Student: Which surface of the target does this nanobody cover? The target is a bacterial urease-associated protein, or possibly one domain of it.

Target sequence: MQRYTPSRKDKMLELRPTCEHCNKGLPPESLEARICSYECTFCANCVNDILENVCPNCGGGFVPRPVRPAKNLKNDNFLGKNPASTKIKYRPVDLDAHALFAAAIKSIPAEKR

Starting nanobody: QVQLQESGGGLVQPGGSLRLSCAASGFLFDKYYMSWVRQAPGEGREWVSDIKPAGDKTFYADSVKGRFTIARDNVKNTLYLLMDSLKSDDTAVYYCARARGPGPRTDENYDHWGQGTQVTVSS

The predicted pose of the binder on its target:
Amino acid sequence: MQRYTPSRKDKMLELRPTCEHCNKGLPPESLEARICSYECTFCANCVNDILENVCPNCGGGFVPRPVRPAKNLKNDNFLGKNPASTKIKYRPVDLDAHALFAAAIKSIPAEKR
Amino acid sequence: QVQLQESGGGLVQPGGSLRLSCAASGFLFDKYYMSWVRQAPGEGREWVSDIKPAGDKTFYADSVKGRFTIARDNVKNTLYLLMDSLKSDDTAVYYCARARGPGPRTDENYDHWGQGTQVTVSS
């Protein structure tokens, strides 16, 4: 019986190169990248200090972005075969508007939004 | 309309002290990183110090660390730079700048600037 294996490229997390708000570099090894459920990417300081853990696009919370291995540890699943995105997405958030949007949301635990 | 207005500059002897103030209006001051950036005659702009929106963490260029203190009053919407042990190398126009965040300390990170206040340390 043949094993079915779906294409990994169709389901792969995009490792975006920068914070959407402040344009800080977020290379694939960075521990400061944060993503929402729609993969919007921000740095930890923007998420914590500015966005107050409310995504400006969906209202959901953020989690740390996983690090893709730099070495080929198994089955070619590494940065050498699947490099990070080079597409810069720079969309600074209007922080006055965001503060109003987030005001009622930020006190609700992300899993209950 | 966003406004940033610096004050408190002046002429001071080496070893002296100054306190700079920056009055902010037209935006939610406590939601922004704020910075001091200086420009000496004939030179580019040099980042001096950052402070987080809540004021709970501060950052300094190596050239001023231990001598300068950044602070903010989120009730009065005012940013401060307390400068001690001043040297002739500190002579510059000092700008209050609104930063988008902790990102690159380049002009692109700052979306609003004050007009600046002159600090002159006489030799």

Tutor: It covers a patch of loops and helices: the target's loop from His21 to Lys24, a mostly helical stretch from Asn45 to Glu52, and a loop and helix running from Tyr90 to Lys106. Numbering is sequential along each chain and follows no antibody scheme. Structures and outcomes alike are computed, so every verdict comes from a modelled interface and none from an experiment. Each round makes a swap in the parent sequence, the best design so far.

Student: The first swap is Tyr32Asp, in CDR1, where the binder's tyrosine rests against target Leu95. What happens?

Tutor: It is predicted to be strongly deleterious. The variant has no reliable placement on the target, so its contacts are unknown. A short, charged side chain is probably a poor substitute for a ring beside a leucine.

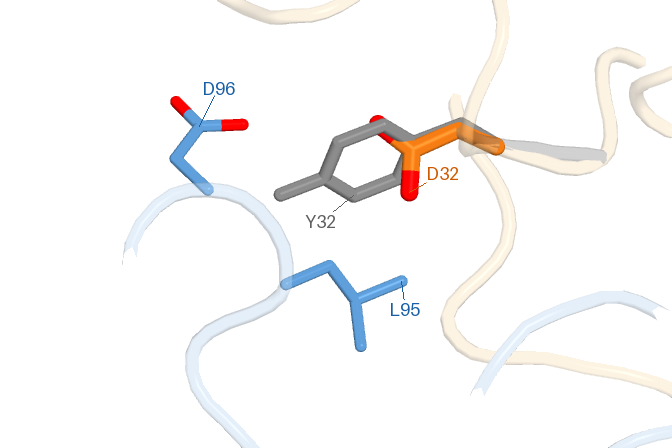
Tyr32Asp laid onto the parent's pose, with the old side chain in gray, the new one in orange, and target Leu95 and Asp96 in blue. Here and below, any dashes link polar atoms that lie close in one sampled model; some don't hold up in repeat predictions, and the text doesn't count them.

Student: What about Tyr32Met, at that same contact with target Leu95?

Tutor: The modelled interaction gets much weaker, and the binding pose is uncertain. Methionine is hydrophobic but flexible, which suggests that greasiness alone cannot replace tyrosine here.

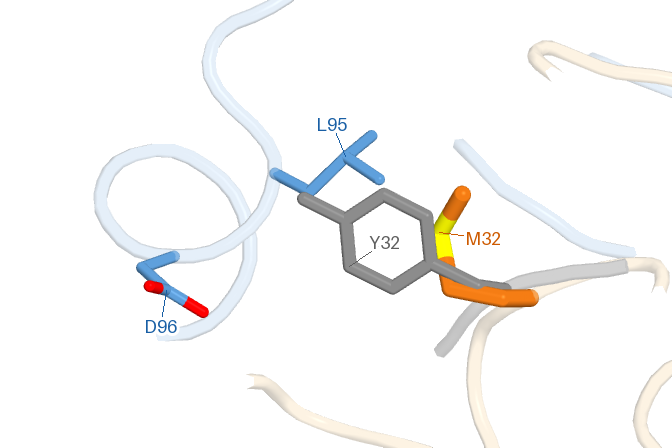
Tyr32Met beside target Leu95 and Asp96.

Student: In CDR3, binder Pro102 lies against target Cys22, Asn45 and Cys46. How does Pro102Tyr fare?

Tutor: It underperforms by a wide margin in silico, and no convincing complex emerges. This spot may not accommodate a long ring tipped with a hydroxyl, though there are no contacts to confirm that.

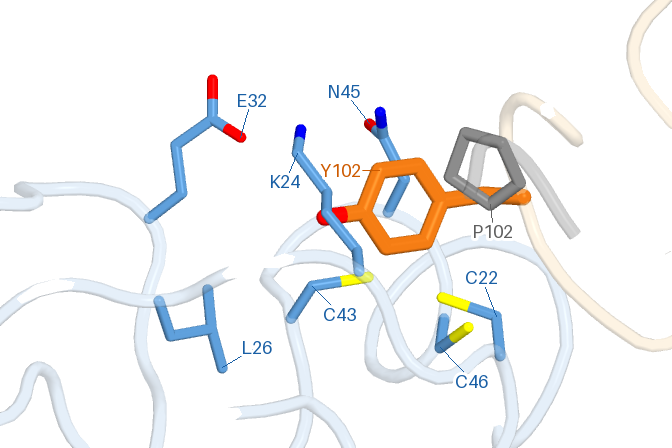
Pro102Tyr laid onto the parent's pose, among target residues including Cys22, Cys43, Asn45 and Cys46.

Student: And Tyr32Asn, replacing the ring on target Leu95 with an amide?

Tutor: That swap is predicted to be highly deleterious, leaving the nanobody without a trustworthy pose. Asparagine is uncharged, so aspartate's charge was probably not the whole problem. The starting design remains the parent sequence.

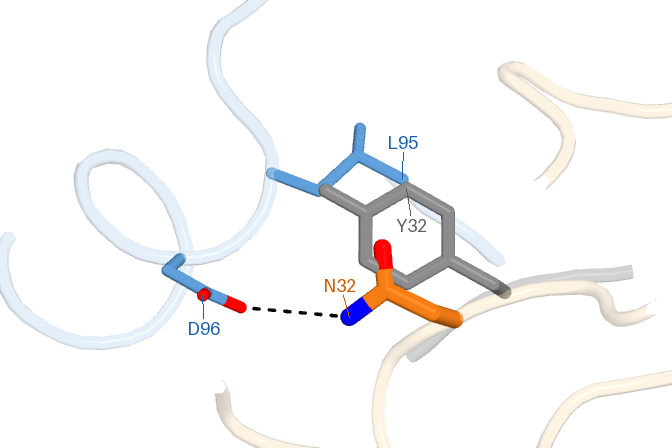
Tyr32Asn with target Leu95 and Asp96.

Student: Pro102Phe changes the proline that touches target Cys22, Asn45 and Cys46. What is the result?

Tutor: It outperforms the parent sequence in silico and is carried forward. Phe102 itself packs only against target Asn45, but contacts appear elsewhere. Binder Tyr33 gains a hydrogen bond to the backbone of target Asn45 and leans on target Asp49, while binder Pro104 meets target Lys24. The ring may seat the neighbouring loops more favorably. Tyrosine differs only by its hydroxyl, so that group is the likely liability in Pro102Tyr, perhaps for lack of room or of a bonding partner.

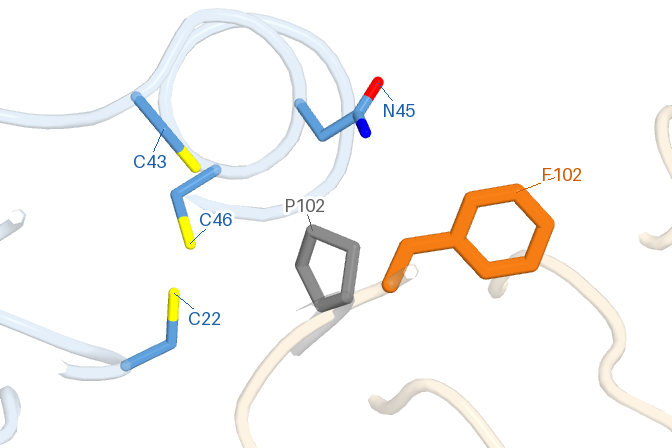
Pro102Phe with target Cys22, Cys43, Asn45 and Cys46.

Student: Binder Tyr32 now touches target Leu95 and Asp96 and hydrogen bonds to the aspartate. What does Tyr32Ile do?

Tutor: It makes the modelled interaction far weaker, with no dependable pose. Branched isoleucine has neither a flat face nor a hydroxyl, and this site plausibly uses both.

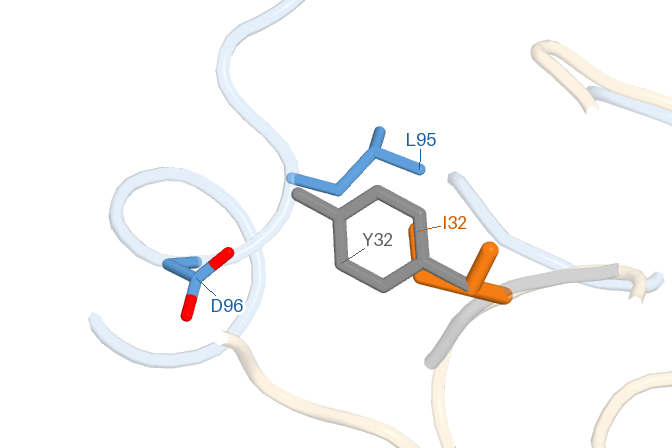
Tyr32Ile laid onto the parent's pose, near target Leu95 and Asp96.

Student: Binder Gly101 only grazes target Cys22. How about Gly101Leu?

Tutor: A strongly deleterious effect is predicted, and the nanobody cannot be placed with confidence. Glycine fits tight spaces and allows unusual backbone angles, and the loop may need either property.

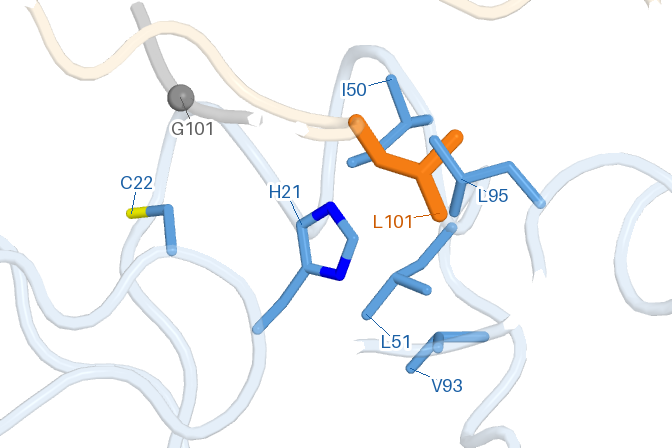
Gly101Leu laid onto the parent's pose, among target residues including His21, Cys22, Ile50 and Leu95.

Student: Binder Arg100 makes a backbone hydrogen bond to target His21, bonds to target Tyr90 and lies against target Pro92. What follows from Arg100Gly?

Tutor: The variant greatly underperforms in silico, and its position on the target is unresolved. Removing the long side chain probably costs the contacts around target Tyr90 and Pro92, and adjacent glycines may loosen CDR3.

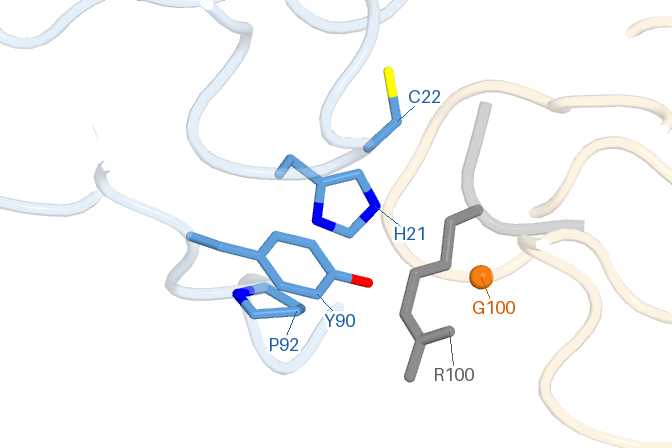
Arg100Gly laid onto the parent's pose, with target His21, Cys22, Tyr90 and Pro92.

Student: Asn109Met changes a CDR3 residue that just brushes target Cys22. Does it matter?

Tutor: The modelled interaction becomes much weaker, and no clear pose remains. So faint a contact does not explain the loss. The asparagine might help hold its own loop in shape.

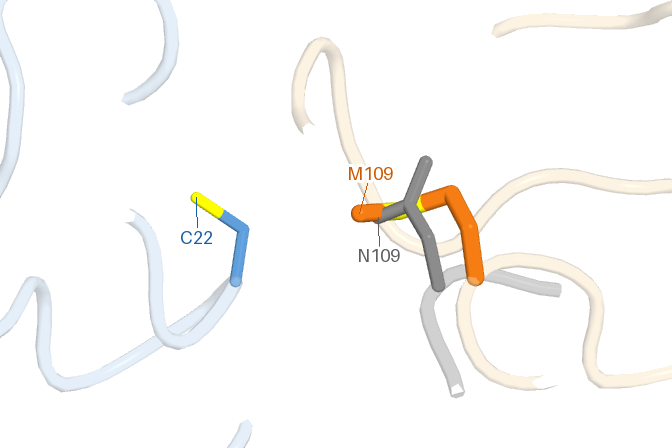
Asn109Met near target Cys22.

Student: What about Gly101Glu, at the glycine that skims target Cys22?

Tutor: It is predicted to be severely deleterious, without a credible binding arrangement. A hydrophobic and a charged replacement both fare badly, which points to size or backbone geometry more than polarity.

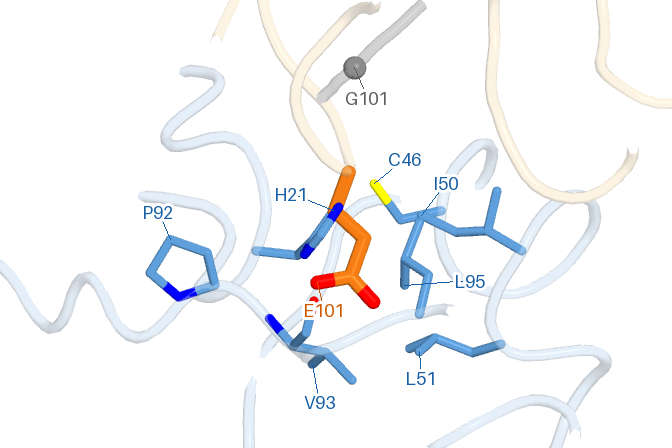
Gly101Glu laid onto the parent's pose, among target residues including His21, Cys46, Ile50 and Leu95.

Student: Phe102Gly removes the ring resting on target Asn45. How does that compare?

Tutor: It underperforms heavily in silico, and the pose is in doubt. Glycine supplies neither phenylalanine's packing surface nor proline's rigidity, so the loop may lose its support.

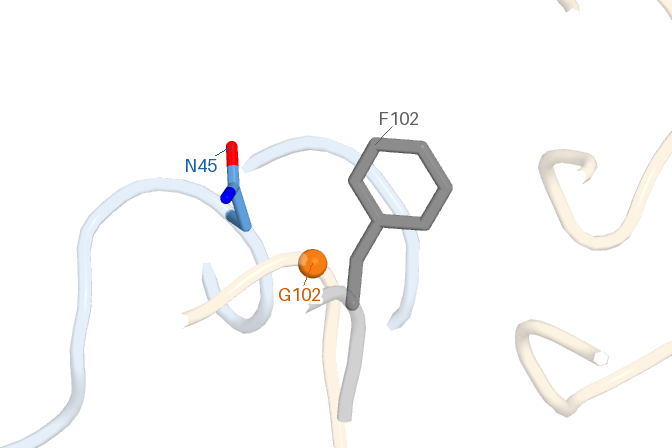
Phe102Gly beside target Asn45.

Student: The binder's Ala99, in CDR3, has no consistent contact with the target. What does Ala99Ser do?

Tutor: The modelled interaction gets much stronger, and the swap joins Phe102 in the parent sequence. Ser99 makes no lasting target contact either. However, binder Glu108 gains a backbone hydrogen bond to target Tyr90, and binder Pro104 shifts from target Lys24 to Asn23. The added hydroxyl may stabilize a useful shape of CDR3 from within, although the contacts do not establish that.

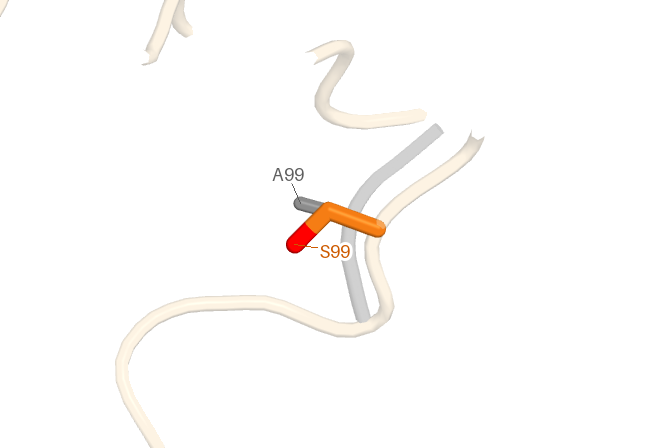
Ala99Ser, with no target residue close enough to be drawn.

Student: In CDR2, binder Lys52 lies along target Asp49 and forms a salt bridge with it. What happens with Lys52Phe?

Tutor: The prediction is strongly deleterious, with no reliable complex to inspect. Phenylalanine cannot pair with a carboxylate, so the likely cost is leaving that aspartate without its positive partner.

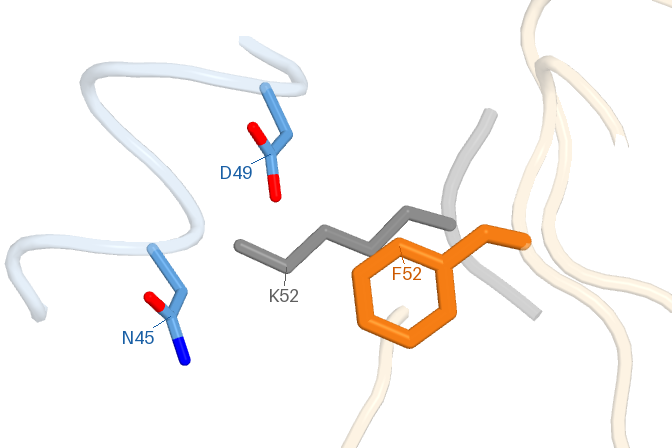
Lys52Phe with target Asn45 and Asp49.

Student: And Pro104Val, where the binder's proline sits against target Asn23?

Tutor: It is predicted to be about neutral, so the parent sequence keeps proline. Val104 touches target Cys22 and Lys24 instead, and binder Glu108 adds packing against target Tyr90. One small nonpolar residue seems to serve about as well as the other, and extra contacts need not mean a better design.

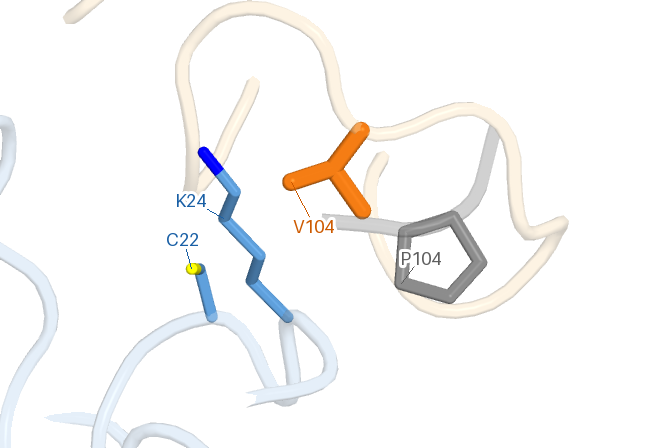
Pro104Val with target Cys22 and Lys24, the old binder laid onto the new pose.

Student: Phe102Pro trades the ring on target Asn45 for the original proline, now with Ser99 present. How does it do?

Tutor: It underperforms in silico, so phenylalanine stays. Proline contacts target Cys22, Cys43 and Asn45, but CDR1 loses ground. Binder Tyr32 gives up a hydrogen bond to the backbone of target Asp96, and binder Tyr33 loses its bond to the backbone of target Asn45 and its packing against target Asp49. This supports the idea that Phe102 helps by positioning other residues.

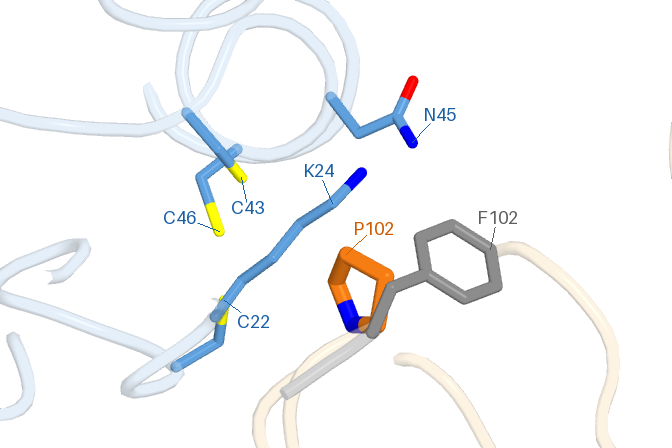
Phe102Pro with target Cys22, Lys24, Cys43, Asn45 and Cys46.

Student: In this parent sequence, Tyr32 packs against target Leu95 and Asp96 and bonds to both the backbone and side chain of the aspartate. What does Tyr32Asn do here?

Tutor: The modelled interaction is far weaker, and the swap is dropped. Asn32 hardly reaches target Leu95, and the contacts with target Asp96 are gone. Asparagine can form hydrogen bonds but appears too short to make these.

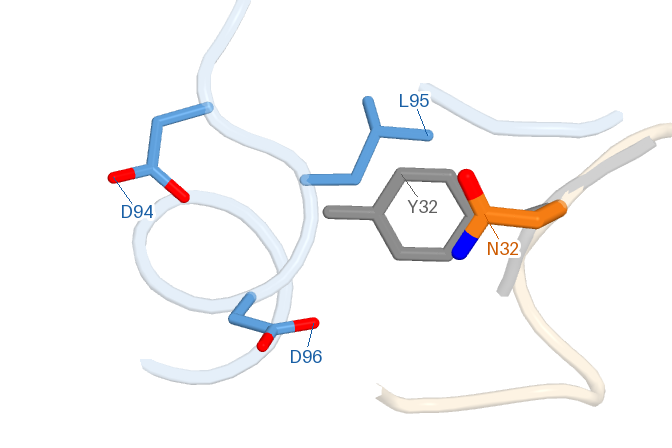
Tyr32Asn with target Asp94, Leu95 and Asp96.

Student: Which design comes out best overall?

Tutor: The one carrying Ala99Ser + Pro102Phe, which far outperforms the start in silico and has a confidently predicted interface.

Its sequence is: QVQLQESGGGLVQPGGSLRLSCAASGFLFDKYYMSWVRQAPGEGREWVSDIKPAGDKTFYADSVKGRFTIARDNVKNTLYLLMDSLKSDDTAVYYCARSRGFGPRTDENYDHWGQGTQVTVSS

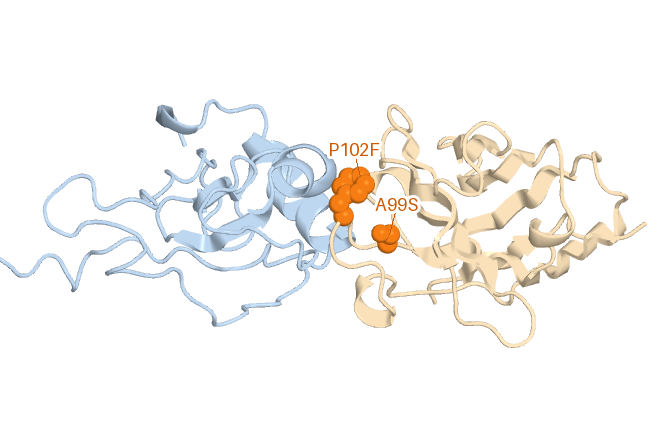
The whole final complex, with the target in pale blue, the binder in pale orange, and binder Ser99 and Phe102 as orange spheres.

Student: So what does this target want from a binder?

Tutor: The predictions favor tyrosine at binder position 32, with its ring against target Leu95 and hydrogen bonds to target Asp96. Around target Asn45, Asp49 and Ile50, they favor a hydrogen-bonding aromatic and a positive charge, supplied by binder Tyr33 and Lys52. Binder Leu28 also contacts target Asp96, binder Lys31 pairs with target Glu52, and binder Pro53 rests on target Asp49. Those roles, like that of Tyr33, are not tested by any swap.

In the binder's CDR3, the predictions favor serine at 99, arginine at 100 reaching target Tyr90 and Pro92, glycine at 101, phenylalanine at 102 and asparagine at 109. Position 104 accepts proline or valine. They argue against aliphatic or small polar residues at 32, trading the charge at 52 for a ring, stripping the side chain from 100, adding bulk at 101, tyrosine or glycine at 102, and methionine at 109. They also favor close attention to loop residues that scarcely touch the target, since swaps there can change the modelled interaction greatly in either direction.